Biochemist: The target is ribosome-binding factor A from Fulvimarina manganoxydans: MRDDMDRIETLIRSRIEEDFTNVPIVRVDVKPDTDEDGEDILWVRVIFDGQPADLDRRAVLKSIGRLRDVLEDIDVYDFPVISFASLADVHAASSA

The starting binder is a nanobody, numbered sequentially along its chain: EVQLVESGGGLVQAGGSLRLSCVASGIRVKRHPIAWYRQPPGNERDWVATIVQRVTFYADSVKGRFTVSRDNAKNTLYLQMNSLEPEDTATYYCWDHDSDIWGQGTLVTVSS

Predicted complex (target, then binder):
């Protein structure tokens, strides 16, 4: 897999924080993978402090394109697959 | 060329259920943010639901009653509508955010 994952994670987190101003962004986890069609993807898990209703729908709509833009600037063409998890949900799963 | 084709509309009694389909071509639904809108007779088009990969959003008026889902192999979105009310009567459209293309719509009539 790529040796530049720390750079990719930093870039993705920076863009997410810029675009999602309604909730604190706690962590962004990025994992490379291959989808069912053999295409390279990046799993992007955004962990935020808030409720799902606090997520800005417009920001979510634009997020794929905005992440692709910043990744393409560094010649990364893996497709971002984005998911959102609240901090409370992550803590609940860890405690179980 | 991007095309979206809705189907599954019809006449249903209040309390009933209906599933709408939106078949896409020229895009892959797994890669695009897509939304459902509806236009009640004589009114403006209202937002219903949006799906972005695995994240979904719903208008307050449909929360708990409507569910969006996606079948990537068929390149199709679904809108499952349960507990239908006469106020849900409208032409329902799907919309691709990235291309700004709308489908032709499918009419849902909910009788009391």
């Amino acid at each position: 897999m790529r040796d530049d994952m720390d750079r990719i994670e930093t870039l993705i987190r920076s863009r997410i924080e810029e675009d999602f101003t309604n909730v604190p962004i706690v962590r962004v986890d990025v994992k490379p993978d291959t989808d069912e069609d053999g295409e390279d993807i990046l799993w992007v898990r955004v962990i935020f402090d808030g409720q799902p209703a606090d997520l800005d729908r417009r920001a979510v709509l634009k997020s794929i394109g905005r992440l692709r833009d910043v990744l393409e600037d560094i010649d990364v063409y893996d497709f971002p697959v984005i998911s959102f998890a609240s901090l409370a949900d992550v803590h609940a799963a860890s405690s179980a | 060329e991007v095309q979206l084709v809705e189907s599954g509309g019809g006449l249903v009694q209040a309390g009933g259920s209906l599933r709408l389909s939106c078949v896409a071509s020229g895009i892959r639904v797994k890669r695009h943010p897509i939304a459902w809108y509806r236009q009640p007779p004589g009114n403006e088009r209202d937002w219903v639901a949006t799906i972005v990969q695995r994240v979904t959003f719903y208008a307050d008026s449909v929360k708990g009653r409507f569910t969006v889902s996606r079948d990537n192999a068929k390149n199709t979105l679904y809108l499952q509508m349960n507990s239908l009310e006469p106020e849900d009567t409208a032409t329902y459209y799907c919309w691709d955010h990235d291309s700004d293309i709308w489908g032709q719509g499918t009419l849902v009539t909910v009788s009391s």

Structural biologist: All the structures and effects we discuss come from computation, not from experiment.

Biochemist: The first step changes binder histidine 97 to tryptophan, in CDR3. Is binding tighter or looser?

Structural biologist: Far looser, by prediction. His97 rests against target Leu61, whereas the variant has no reliable placement on the target. The larger ring may not fit.

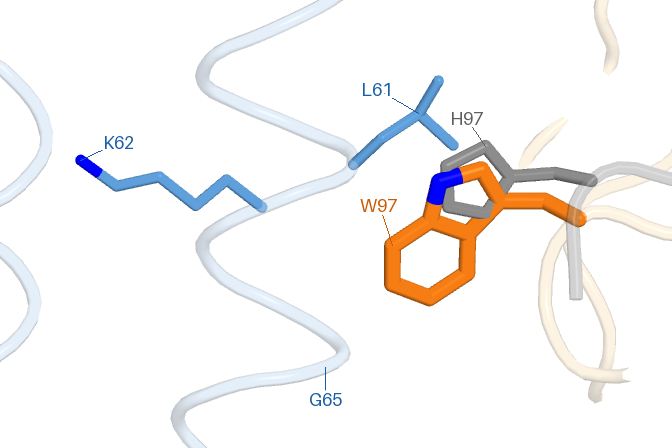
Histidine 97 to tryptophan near target Leu61, Lys62 and Gly65, with the old side chain gray, the new one orange and target residues blue. Here and below, any dashes link polar atoms that lie close in one sampled model; some don't hold up in repeat predictions, and the text doesn't count them.

Biochemist: With phenylalanine 57 to proline in CDR2, does the binder hold on as well?

Structural biologist: No, its predicted hold is much weaker. Phe57 lies against target Arg57 and Val60, and with proline no convincing complex emerges. Losing the aromatic surface or distorting the backbone could be responsible.

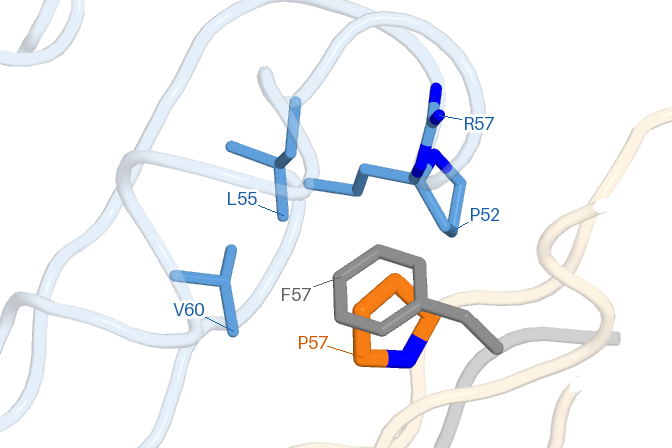
Phenylalanine 57 to proline, with target Pro52, Leu55, Arg57 and Val60.

Biochemist: Does glutamine 53 to aspartate, also in CDR2, cost us anything?

Structural biologist: Yes, a great deal of predicted binding. Gln53 contacts target Ile64 and Val81 and hydrogen-bonds to the backbone of Pro80 and Ile82. The variant's position is uncertain, but a charge probably suits this nonpolar patch poorly.

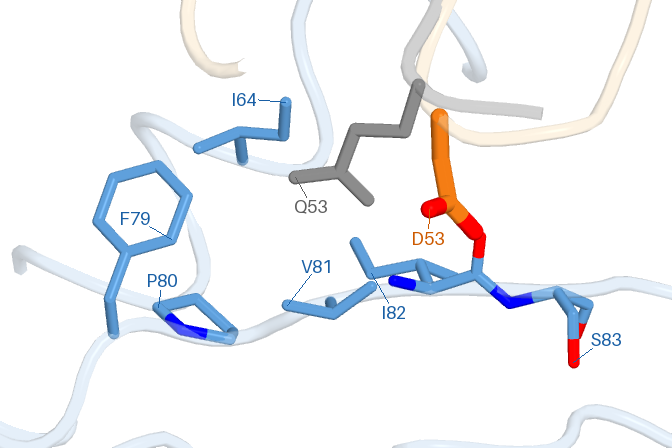
Glutamine 53 to aspartate, overlaid on the earlier pose, with target Ile64, Pro80, Val81 and Ile82.

Biochemist: Does arginine 28 to methionine in CDR1 improve recognition?

Structural biologist: No, predicted recognition worsens. Arg28 forms salt bridges with target Asp37 and Glu39, while methionine only grazes Glu39. This acidic stretch seems to prefer a positive partner.

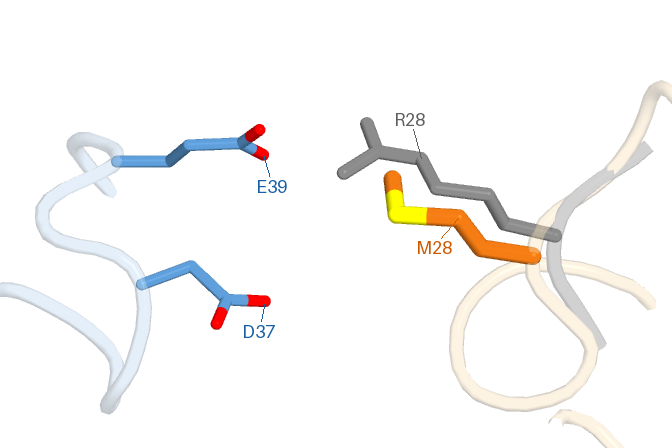
Arginine 28 to methionine, with target Asp37 and Glu39.

Biochemist: Where does isoleucine 34 to leucine in CDR1 stand against the incumbent, still our starting design?

Structural biologist: Far ahead in predicted binding, so it becomes the incumbent. Neither side chain keeps steady contact with the target, so contacts don't explain the gain. Leucine might support the binding loop from within.

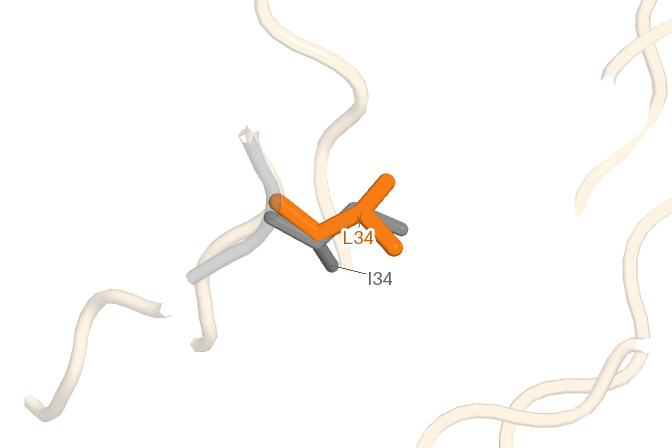
Isoleucine 34 to leucine, with no target residue near enough to draw.

Biochemist: Does arginine 54 to glutamine in CDR2 make a tighter or looser binder?

Structural biologist: A much looser one, as modelled. Arg54 only brushes target Trp43, while glutamine settles against it, and binder Asp98 gains a salt bridge to target Arg68. But binder Val52 and Val55 both leave target Val60, which may outweigh those additions.

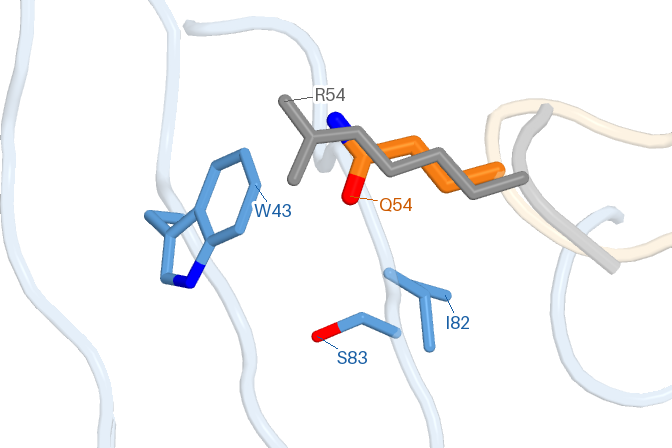
Arginine 54 to glutamine, with target Trp43, Ile82 and Ser83.

Biochemist: With arginine 54 to phenylalanine instead, does it hold on as well as the incumbent?

Structural biologist: No, it is expected to hold far less well. The ring meets target Trp43 and Val81, but binder Thr50, Gln53 and Val55 lose target Leu61, Ile64 and Val60, respectively. Engaging Trp43 may draw CDR2 away from that helix.

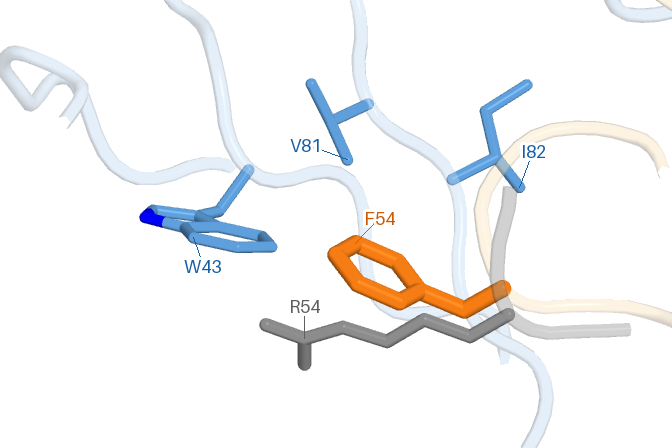
Arginine 54 to phenylalanine, with target Trp43, Val81 and Ile82.

Biochemist: Is there a cost to changing binder glutamine 53 to leucine?

Structural biologist: Yes, a large predicted loss. Leucine touches target Ile64, Phe79, Val81 and Ile82, but its side chain cannot make glutamine's hydrogen bonds. Binder Val52 and Val55 also lose target Val60, and binder His97 loses target Leu61. More nonpolar contact here apparently doesn't compensate.

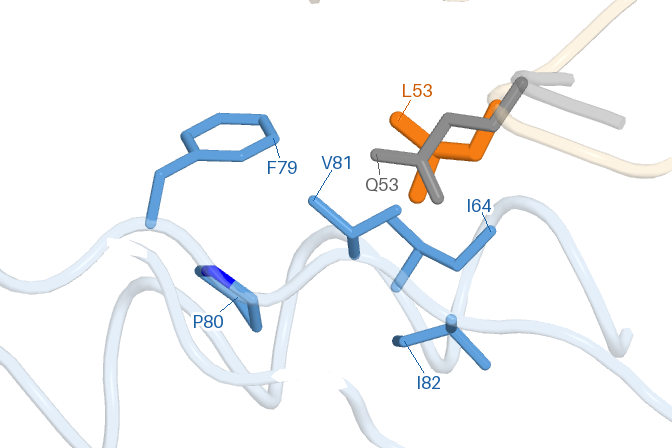
Glutamine 53 to leucine, with target Ile64 and Phe79 through Ile82.

Biochemist: Does arginine 31 to tryptophan in CDR1 confer better recognition?

Structural biologist: No, computed recognition falls sharply. Arg31 pairs with target Asp35 and Glu39 and leans on Phe79. Tryptophan keeps Phe79 and adds Val81 but forfeits both salt bridges, which likely matter more.

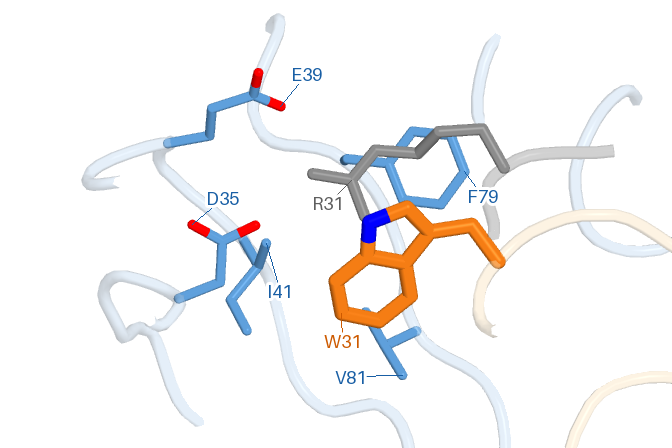
Arginine 31 to tryptophan, with target Asp35, Glu39, Phe79 and Val81.

Biochemist: Where does threonine 50 to glutamine in CDR2 leave us?

Structural biologist: Ahead in predicted binding, so it joins Leu34 in the incumbent. Threonine contacts only target Leu61. Glutamine keeps that contact and reaches target Arg57, hydrogen-bonding to both its backbone and side chain, while binder Trp95 meets Leu61 too. The longer polar reach plausibly explains the gain.

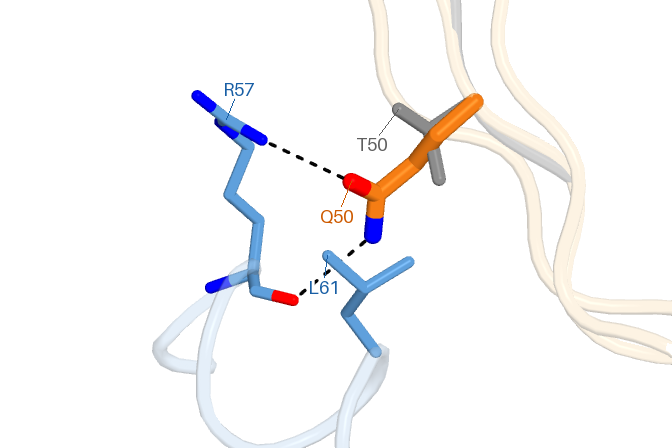
Threonine 50 to glutamine, with target Arg57 and Leu61.

Biochemist: The next step is valine 55 to proline in CDR2. Tighter or looser?

Structural biologist: Tighter in the prediction, and it is carried forward. Valine contacts target Val60 and Phe84, whereas proline nestles among target Pro52, Leu55 and Phe84. Binder Arg54 gains a backbone-to-backbone hydrogen bond with Phe84, and binder Pro33 reaches target Ile64. Binder Gln53 trades its hydrogen bonds and Ile64 contact for packing against target Ile82. Proline may stiffen the loop in a shape that pairs with the target strand.

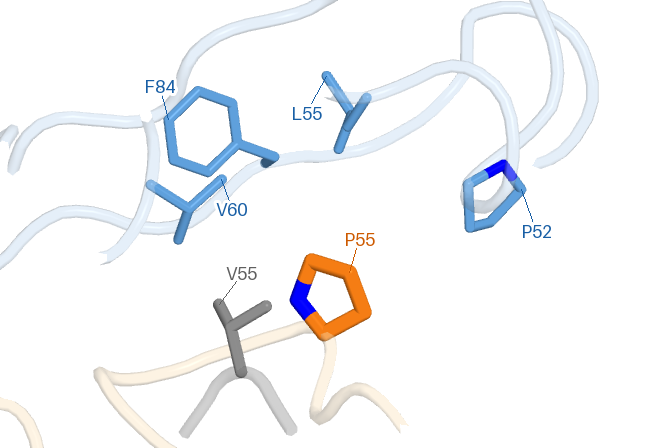
Valine 55 to proline, with target Pro52, Leu55, Val60 and Phe84.

Biochemist: After proline 33 to glutamine in CDR1, does the binder hold on as before?

Structural biologist: No, its modelled hold is far weaker. Both residues touch target Leu61 and Ile64, so the contacts leave this unexplained. Proline's compact, rigid ring may be what counts.

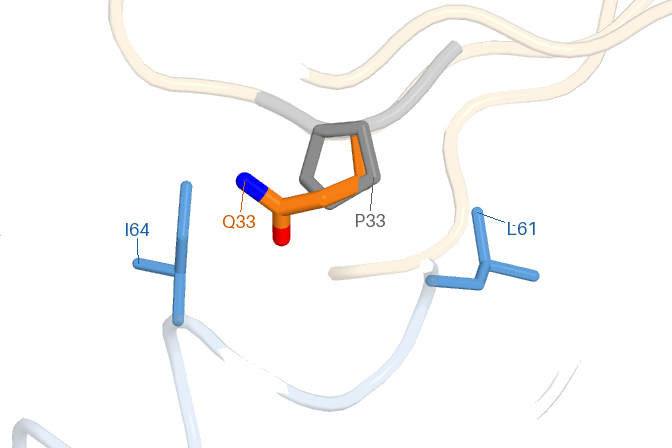
Proline 33 to glutamine, with target Leu61 and Ile64.

Biochemist: Does binder arginine 31 to serine cost anything?

Structural biologist: Yes, predicted binding drops. Serine still touches target Phe79 but loses the salt bridges to Asp35 and Glu39. As with tryptophan, that points to the missing charge.

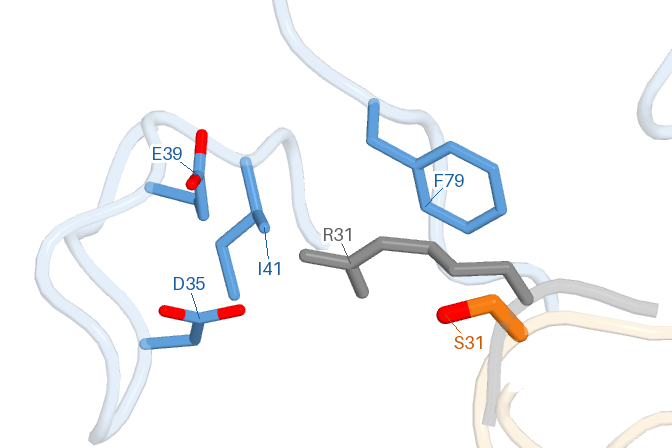
Arginine 31 to serine, with target Asp35, Glu39, Ile41 and Phe79.

Biochemist: Does binder arginine 54 to aspartate improve recognition?

Structural biologist: No, predicted recognition is about the same, and the incumbent stays. Both residues bond to target Phe84 through the backbone, which may be why reversing the charge is tolerated. The earlier substitutions here had Val55 beside them, so they aren't directly comparable.

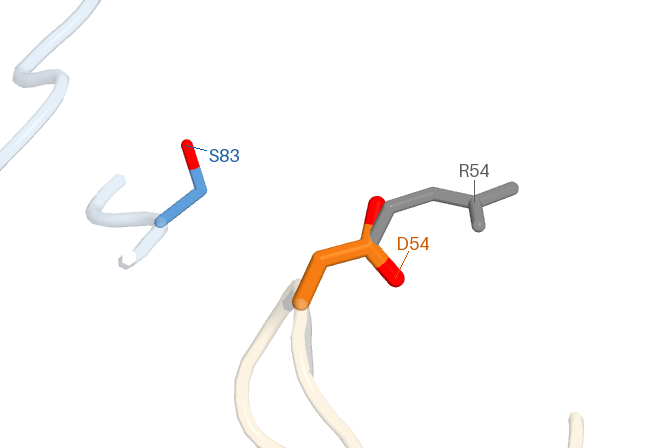
Arginine 54 to aspartate, with target Ser83.

Biochemist: Where does lysine 30 to histidine in CDR1 stand against the incumbent?

Structural biologist: Far behind in computed binding. Lysine forms salt bridges with target Asp35, Glu36 and Asp37, while histidine just hydrogen-bonds to Asp35. Binder Arg28 picks up Glu36 and Asp37, but it and Arg31 lose their bridges to target Glu39. Shorter and mostly neutral, histidine seems a poor match for these acids.

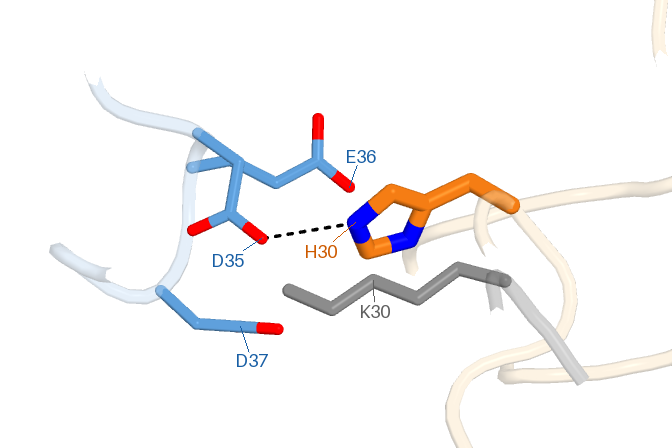
Lysine 30 to histidine, with target Asp35, Glu36 and Asp37.

Biochemist: Is the binder tighter or looser with proline 55 to leucine?

Structural biologist: Looser, by prediction. Leucine keeps target Phe84 but exchanges target Pro52 and Leu55 for Val60. Binder Gln53 resumes its earlier contacts, binder Pro33 leaves target Ile64, and binder Arg54 loses its backbone bond. This resembles the valine arrangement, suggesting that proline sets the loop's shape.

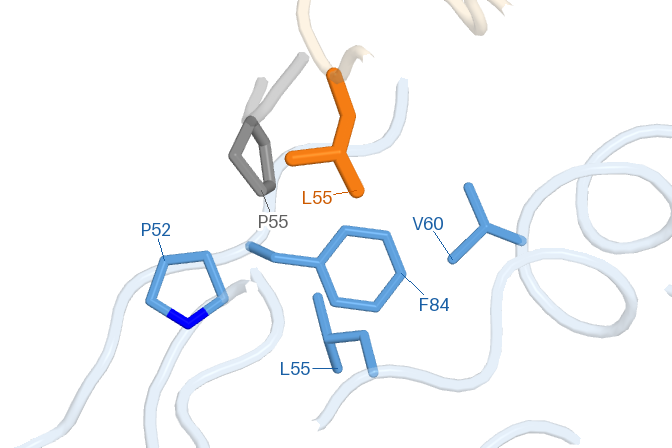
Proline 55 to leucine, with target Pro52, Leu55, Val60 and Phe84.

Biochemist: If we revert binder glutamine 50 to threonine, does it hold on as well?

Structural biologist: No, it is predicted to hold less well. Threonine retains target Leu61 but loses the hydrogen bonds to Arg57. Binder Phe57 shifts from target Arg57 to Pro52, and binder Pro55 loses target Leu55. Glutamine thus appears useful with Pro55 present too.

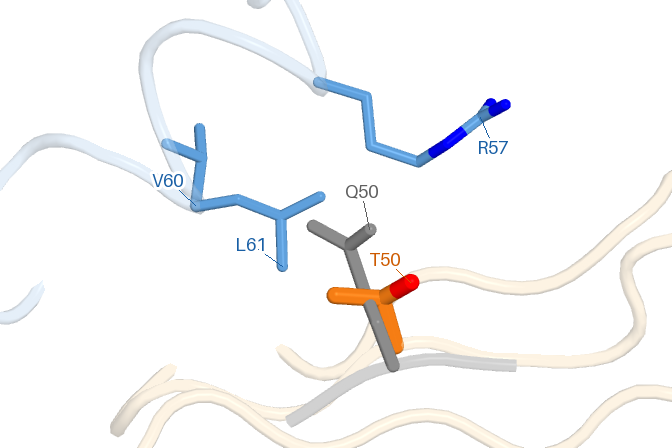
Glutamine 50 to threonine, with target Arg57, Val60 and Leu61.

Biochemist: Which design is best overall?

Structural biologist: The one combining isoleucine 34 to leucine, threonine 50 to glutamine and valine 55 to proline. Its interface is confidently modelled, and it is predicted to bind far better than the start.

Its sequence is: EVQLVESGGGLVQAGGSLRLSCVASGIRVKRHPLAWYRQPPGNERDWVAQIVQRPTFYADSVKGRFTVSRDNAKNTLYLQMNSLEPEDTATYYCWDHDSDIWGQGTLVTVSS

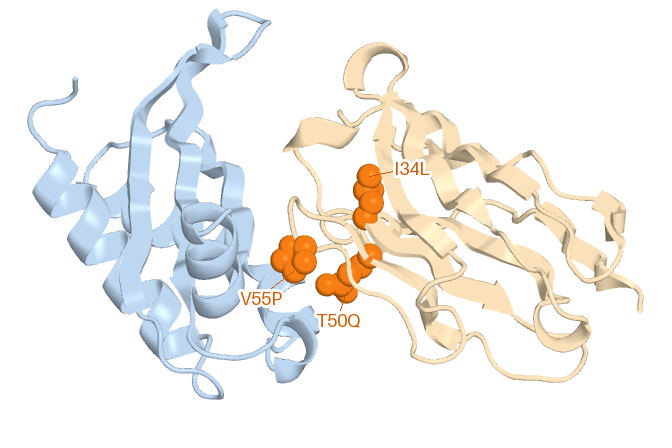
The whole final complex, with the target pale blue, the binder pale orange and side chains that differ from the start as orange spheres.

Biochemist: What does this target want from a binder?

Structural biologist: The predictions favor positive side chains at binder positions 28, 30 and 31, facing target Asp35, Glu36, Asp37 and Glu39. Against the helix bearing target Arg57, Val60, Leu61 and Ile64, they favor compact Pro33, the rings of Phe57 and His97, and hydrogen-bonding Gln50. Binder Trp47 and Val52 also lie there, though neither is varied.

Along the target strand from Val81 to Phe84, they favor Gln53, a backbone hydrogen bond from position 54 and rigid Pro55. Away from the contacts, they prefer leucine at 34.

They argue against removing the CDR1 charges, replacing Pro33 with glutamine, or putting tryptophan at 97, proline at 57, or aspartate or leucine at 53. Glutamine and phenylalanine at 54 are also disfavored, at least beside Val55. A side chain that gains contacts can still lower predicted binding when its neighbors lose theirs.